# Side-chain changes in a minibinder against a Cupriavidus DUF3224 protein

The target was a DUF3224 domain-containing protein from Cupriavidus, possibly one domain of the full chain. Its binding site lay mostly on β-strands that mix small polar residues with hydrophobic patches.

Target sequence: MVTYQTPAENSKYTQQLAIDIGDVPGHQIRLFEIQSTYPKDAPVFLGVRVKNSITRGQSDYVGADGRVSAYVLYFMENGDRIYGRYEGTSQGTVGEATGRRTVLGNTTLTGGSGKFRGIRGTLHSSSIADPSKGFVETKNEGVYWLEKE

Starting 72-residue minibinder: MKRIGDVEITIESSKENYTLTIRYLPKKGKPLLPQKETIPKEVISEEELLKFGERIAEMINELFELVREENQ

Modelled complex:
Amino acid sequence: MVTYQTPAENSKYTQQLAIDIGDVPGHQIRLFEIQSTYPKDAPVFLGVRVKNSITRGQSDYVGADGRVSAYVLYFMENGDRIYGRYEGTSQGTVGEATGRRTVLGNTTLTGGSGKFRGIRGTLHSSSIADPSKGFVETKNEGVYWLEKE
Amino acid sequence: MKRIGDVEITIESSKENYTLTIRYLPKKGKPLLPQKETIPKEVISEEELLKFGERIAEMINELFELVREENQ
Repeated sequence: MVTYQTPAENSKYTQQLAIDIGDVPGHQIRLFEIQSTYPKDAPVFLGVRVKNSITRGQSDYVGADGRVSAYVLYFMENGDRIYGRYEGTSQGTVGEATGRRTVLGNTTLTGGSGKFRGIRGTLHSSSIADPSKGFVETKNEGVYWLEKE
Repeated sequence: MKRIGDVEITIESSKENYTLTIRYLPKKGKPLLPQKETIPKEVISEEELLKFGERIAEMINELFELVREENQ
């Protein structure tokens, strides 16, 4: 079992590219990269703390509503890595001028290196985000295991 | 099946796995697509899986209470 939070001050969008589709107002596809750190209460997998993570993904939104998918790389303090695939759904806040959105998603752990070879798992994520301001705050709850072999 | 606020939790059992389904089904607003995860029975008990689902439901309900539109 693993529970952790990523406060907004510990996450930042480091690359973003948006393309307007043009069929309805505000319809964009976007590529993004988020880098996150864990100075407090870092997630622990198999007794090792996460040093940082990188999320690289894409979204298909009308305004703040739509779907997002990504790949997550967890860089462990011992030098090993954990890999995951994220999928989520975003809803905007009606009447908000800020672009604020809520995102529910899940990261499936698909493997790792070294100590984490064969890791599997599922991590639920609940987020509040505003990419135009570089803001994202996430809470996570998950389970993981090692596949035998 | 268990409902907590606007979230419905379903646990299905097969010979080797549990499947956890989480559905956001608000009274007002749009439901979201179900989230499903399959977890081997050898790594989690049904009781632990239910507690995991309950924690997820609490997180979802808390998130959407902050941004939920109330019916007038």

All structures and binding outcomes described here came from computation, and none from experiment. Each round altered the baseline, meaning the best design up to that point, and was compared with it.

Initially, a binder loop carrying K30 and L32 met target Q91 and L104. The binder's fourth strand ran past target H124, N106, T122 and W145, while its helix covered a surface reaching from target V143 to T102.

## Round 1: I44M

Bearing the I44M substitution, the binder was predicted to bind with about unchanged strength. Isoleucine in this loop only grazed target V143, whereas the longer methionine rested against it. The closer contact brought no evident benefit, and I44 was kept.

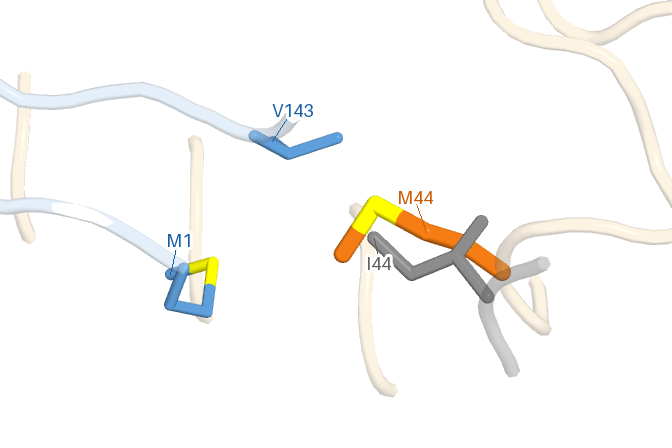
Binder change I44M beside target M1 and V143, with the old side chain gray, the new one orange and target residues blue. Only one of the repeated predictions is pictured each time, with dashes for its possible hydrogen bonds; some don't hold up in repeat predictions, and the text doesn't count them.

## Round 2: I39F

The I39F variant was predicted to associate about as readily as the baseline. On the fourth strand, phenylalanine preserved isoleucine's contacts with target T122 and W145 and also reached V143. The smaller hydrophobic side chain apparently sufficed, and it stayed.

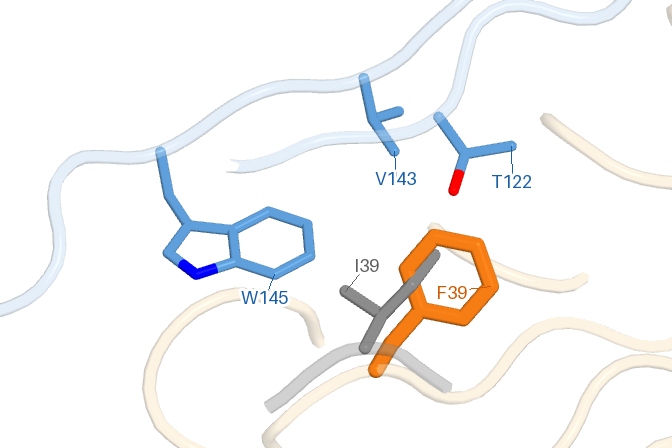
Binder change I39F with target T122, V143 and W145.

## Round 3: P40I and L63Y

With P40I and L63Y together, predicted affinity fell far below the baseline. Binder P40, on the fourth strand, had lain against target W145, and helix residue L63 among target T102, L104, S126, S127 and I128. The variant could not be placed reliably on the target. Tyrosine may have been too bulky, or losing proline may have loosened the backbone, but neither change was tested alone. Both were discarded.

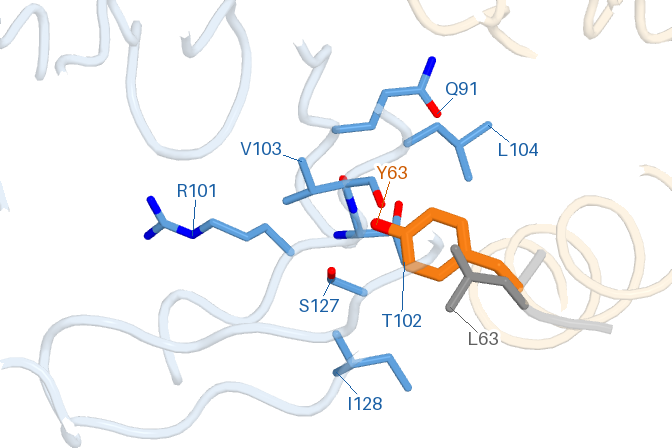
Binder change L63Y, overlaid on the earlier design's pose, with target residues including T102, L104, S127 and I128.

## Round 4: K30R and L32Y

Carrying K30R and L32Y, the binder was predicted to bind far more strongly. In this loop, K30 had made a backbone hydrogen bond to target Q91; arginine lay against Q91 and formed a salt bridge with target D65. Tyrosine kept leucine's contacts with target Q91 and L104, added T89 and T102, and hydrogen-bonded to the T102 backbone. A ring tipped with a hydroxyl plausibly suited this partly polar surface.

Binder P31 gained a backbone hydrogen bond to target Q91, and binder Q35 met target G105. The hydrogen bond from binder E37 to target N106 disappeared, as did the salt bridge from binder E62 to target K139. This round could not divide the credit between the changes, and both entered the baseline.

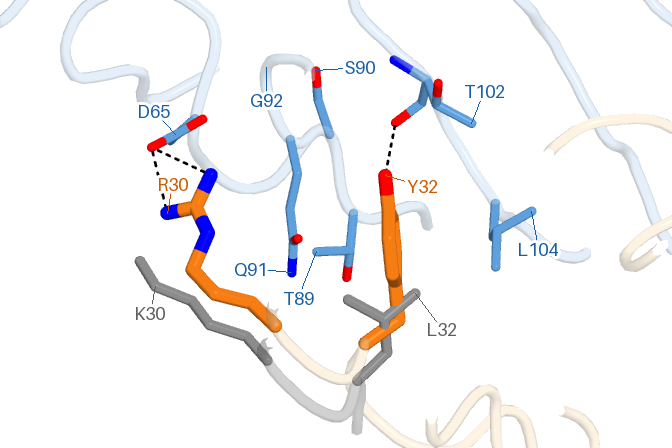
Binder changes K30R and L32Y with target residues including D65, T89, Q91, T102 and L104.

## Round 5: R30H

The R30H variant was expected to associate less readily than the baseline. Histidine still touched target Q91 but lost the salt bridge to D65. Being shorter and mostly uncharged, it was probably a poor partner for that carboxylate, and R30 was retained.

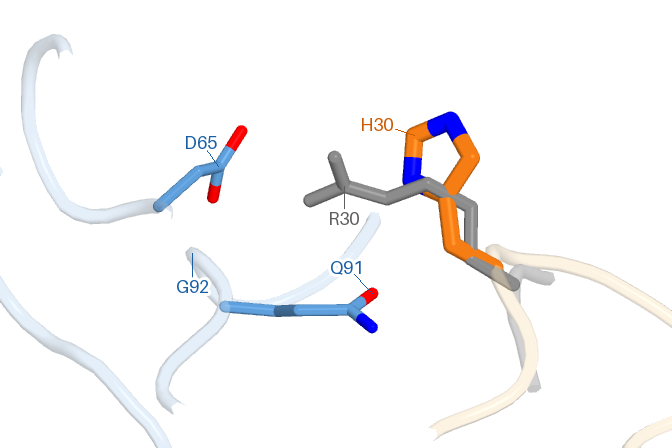
Binder change R30H with target D65, Q91 and G92.

## Round 6: V43Q

Computed affinity for V43Q showed no real departure from the baseline. Glutamine leaned on target W145 from its loop as valine had, although binder L63 lost contact with target S127. The position seemed to tolerate a polar side chain, but the change was not adopted.

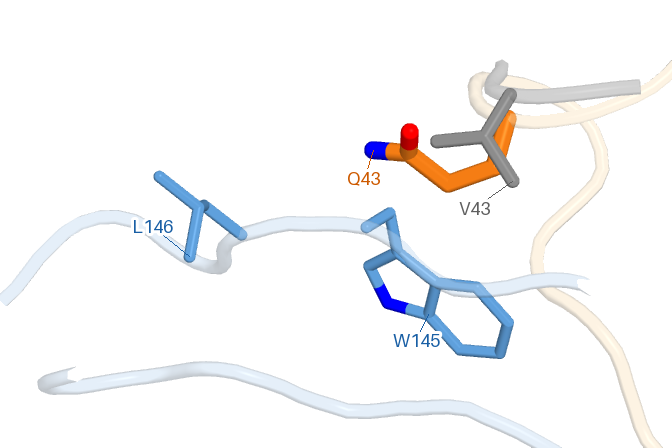
Binder change V43Q with target W145 and L146.

## Round 7: Q35A

With the Q35A substitution, the binder was predicted to bind less strongly. Glutamine on the fourth strand had covered target L104 and G105, while alanine merely brushed target H124. Binder Y24 gained contact with target L104 and a hydrogen bond to H124, and binder M59 replaced L63 against target S126. However, binder R30 lost its packing against target Q91, and binder Y32 its hydrogen bond to target T102. Glutamine's length may have helped seat the neighboring loop, and it was kept.

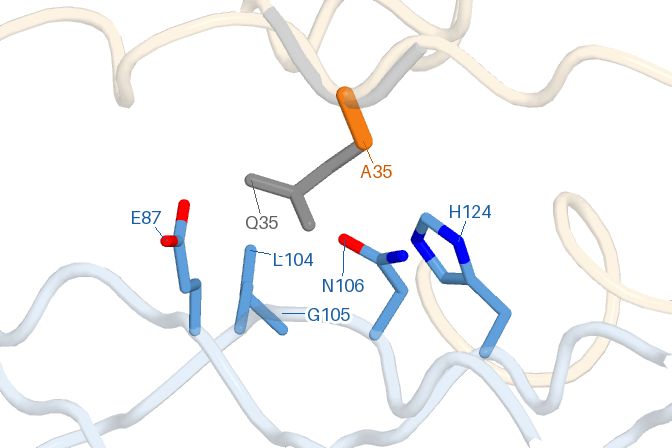
Binder change Q35A with target E87, L104, G105, N106 and H124.

## Round 8: Y32I

The Y32I variant was modelled as associating less readily than the baseline. Isoleucine retained target T89 and L104 but gave up Q91 and T102, including the backbone hydrogen bond. The surrounding shifts of round 4 also reversed: binder P31 and Q35 lost their new contacts, while binder E37 and E62 recovered their old ones. Because R30 was still present, this suggested that tyrosine contributed in itself, probably through its broad ring and hydroxyl. Y32 stayed.

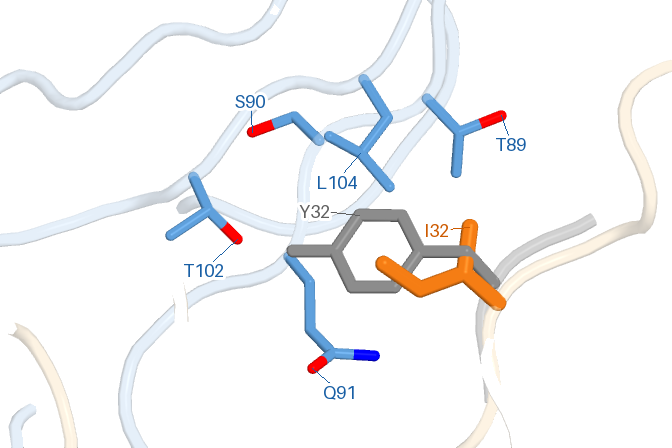
Binder change Y32I with target T89, S90, Q91, T102 and L104.

## Round 9: E37S

Predicted affinity for E37S improved on the baseline. Glutamate on the fourth strand had lain against target N106 and T122, hydrogen-bonding to the latter. Serine still touched T122 but bonded to target H124 instead. Binder K36 gained a backbone hydrogen bond to target N106, and binder Y24 and Y32 reached target L104 and S90, respectively.

The smaller, neutral side chain may have let the strand settle more snugly, even though binder M59 and I60 lost contact with target H124, and binder L63 with target S127. E37S was carried forward.

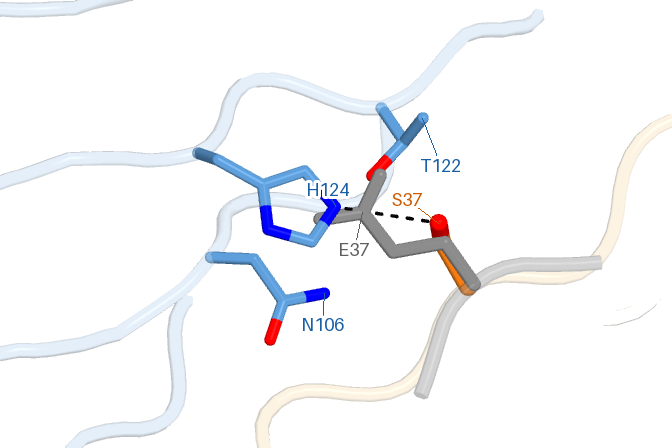
Binder change E37S with target N106, T122 and H124.

## Round 10: F64M

Bearing F64M, the binder was expected to bind about as strongly as the baseline. Both side chains reached from the helix to target T102 and L104, suggesting that an aromatic ring was not essential. Binder Q35 traded a hydrogen bond with the target G105 backbone for one with target H124. F64 remained.

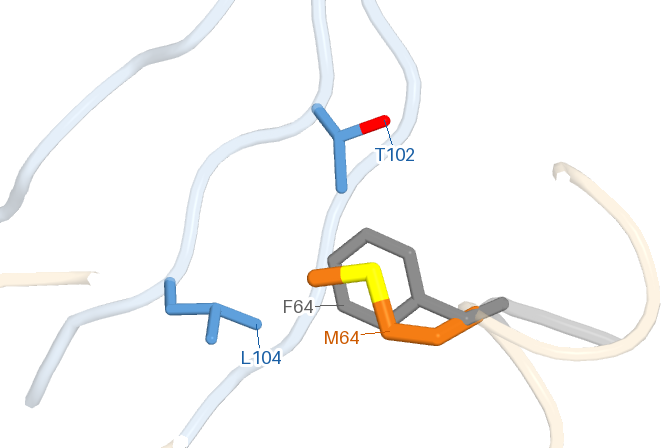
Binder change F64M with target T102 and L104.

## Round 11: L66K

The L66K variant was predicted to associate more readily and became the baseline. Neither side chain at this helix position made lasting contact with the target. Binder R30 gained a hydrogen bond to target Q91, while binder Q35 lost its bond to the target G105 backbone. Lysine generally suits solvent exposure better than leucine, but the contacts did not clearly explain the gain.

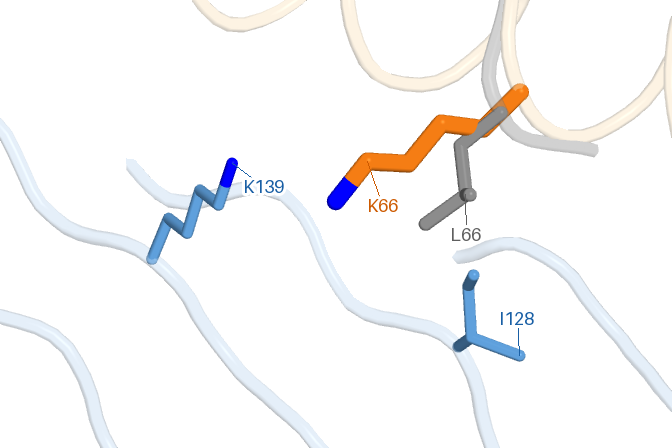
Binder change L66K with target I128 and K139.

## Round 12: K36R

Modelled affinity for K36R was about level with the baseline. This strand residue hydrogen-bonded to target N106 through its own backbone in both designs, so exchanging basic side chains probably mattered little. K36 was kept.

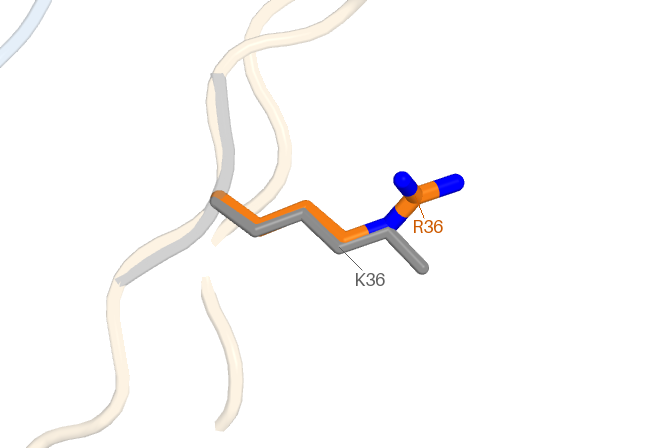
Binder change K36R, with no target residue near enough to be drawn.

## Round 13: Q35L

Carrying Q35L, the binder showed about unchanged predicted binding strength. Leucine covered target L104 and G105 as glutamine had. Binder S37 gained a hydrogen bond to target T122, and binder M59 regained target H124. Packing thus appeared more important here than the amide group, and the baseline stood.

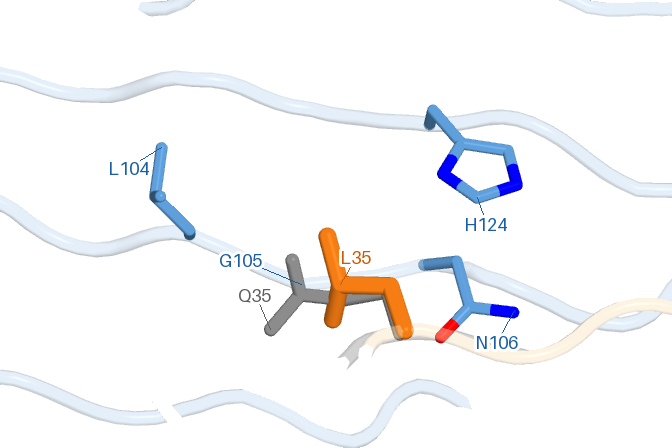
Binder change Q35L with target L104, G105, N106 and H124.

## Round 14: R55K

The R55K variant was expected to associate about as readily as the baseline. From the helix, arginine had touched target M1 and E141, hydrogen-bonded to T3 and formed a salt bridge with E141. Lysine kept only the packing against E141. The lost polar interactions may have been worth little in competition with water. The change was not adopted.

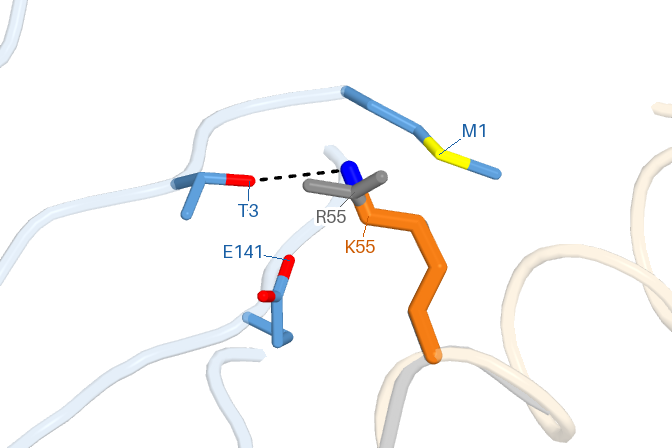
Binder change R55K with target M1, T3 and E141.

## Round 15: L33N

Predicted affinity for L33N stayed close to the baseline. Leucine in this loop had rested on target R67, whereas asparagine touched and hydrogen-bonded to target T89. Binder Q35 also regained its bond to the target G105 backbone. The exchange appeared roughly even, and L33 stayed.

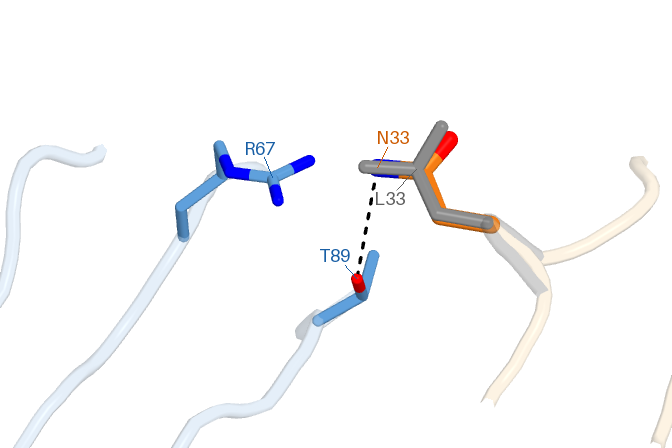
Binder change L33N with target R67 and T89.

## Round 16: E42K

With E42K, the binder was predicted to bind with essentially unchanged strength. Neither residue at this loop position engaged the target consistently, which probably explained why reversing the charge had so little effect. E42 was retained.

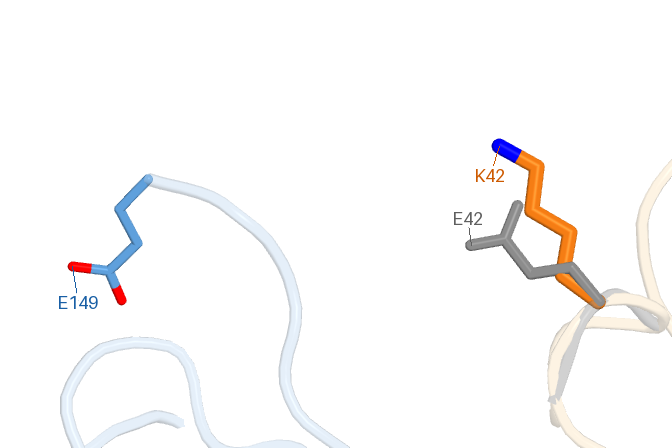
Binder change E42K with target E149.

## Round 17: Q35V

The Q35V variant was predicted to associate less readily than the baseline. Valine kept target L104 and G105 and added N106 and H124, while binder L63 and F64 gained target S127 and S126, respectively. In the loop, however, binder R30 lost its hydrogen bond to target Q91, and binder Y32 and L33 parted from target S90 and R67, respectively.

Alanine had also disturbed this loop, whereas leucine had not. Position 35 therefore seemed to need more reach than valine offered, and Q35 remained.

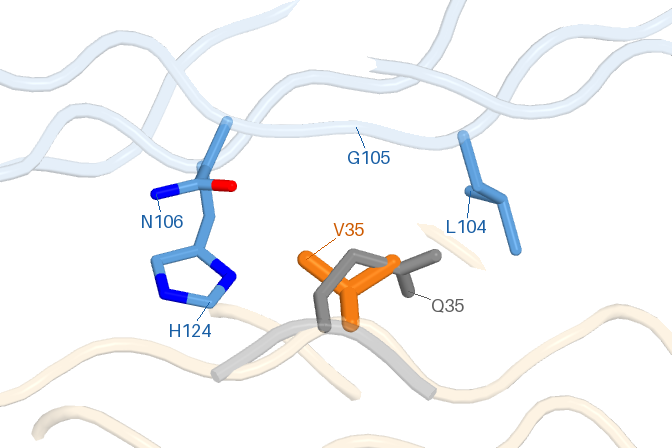
Binder change Q35V with target L104, G105, N106 and H124.

## Round 18: I60Y

Computed affinity for I60Y roughly matched the baseline. Isoleucine on the helix had touched target L104; tyrosine also reached S125 and S126 and hydrogen-bonded to the S125 backbone. Meanwhile, binder R30 lost its hydrogen bond to target Q91, and binder Y32 its packing against target S90 and T102. Losses in the loop may have offset gains on the helix. I60 was kept.

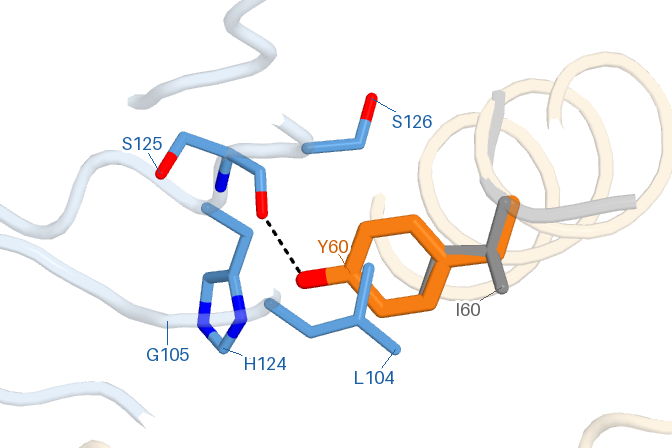
Binder change I60Y with target L104, G105, H124, S125 and S126.

## Round 19: K66R

Bearing K66R, the binder was expected to bind about as strongly as the baseline. Lysine had no persistent target contact, whereas arginine reached from the helix to target I128 and formed a salt bridge with target E137. The cost of ordering and desolvating a long side chain may have cancelled the benefit, and K66 stayed.

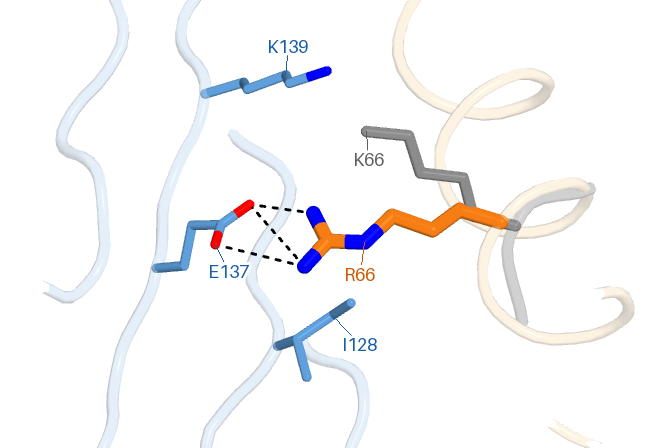
Binder change K66R with target I128, E137 and K139.

## The design with K30R, L32Y, E37S and L66K

The best design overall was the baseline established in round 11. It was predicted to bind far better than the starting design, and its interface was modelled with confidence.

Final sequence: MKRIGDVEITIESSKENYTLTIRYLPKKGRPYLPQKSTIPKEVISEEELLKFGERIAEMINELFEKVREENQ

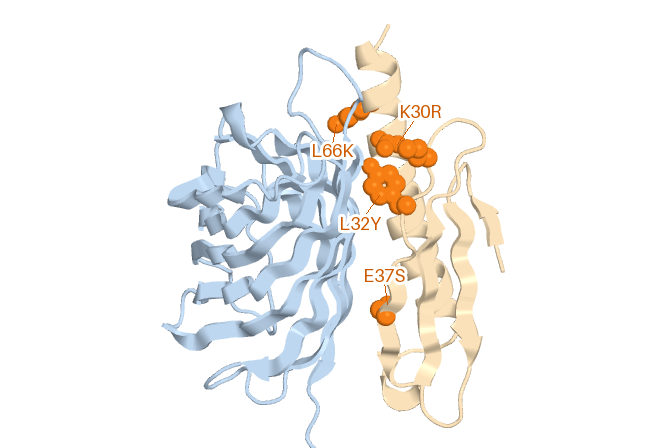
The whole final complex, with the target pale blue, the binder pale orange and the side chains changed by K30R, L32Y, E37S and L66K as orange spheres.

## What the predictions favored against this target

In the binder loop, the predictions favored arginine at position 30, long and charged enough to pair with target D65, and tyrosine at 32, covering target T89, Q91 and L104 while bonding to the T102 backbone. On the fourth strand, they favored the reach of glutamine or leucine at 35, over target L104 and G105, and a small polar serine at 37, beside target T122 and H124.

Hydrophobic residues supplied much of the remaining interface. Binder I39, P40 and V43 gathered around target W145, and binder F52, I56, M59, I60, L63 and F64 lined the helix face, although not all were varied. At binder position 66, lysine was preferred to leucine, and arginine did about as well as lysine.

The predictions argued against histidine at binder position 30, isoleucine at 32, alanine or valine at 35, and P40I combined with L63Y. Added contacts alone did not ensure better predicted binding, particularly when they came at the expense of the binder loop around R30 and Y32.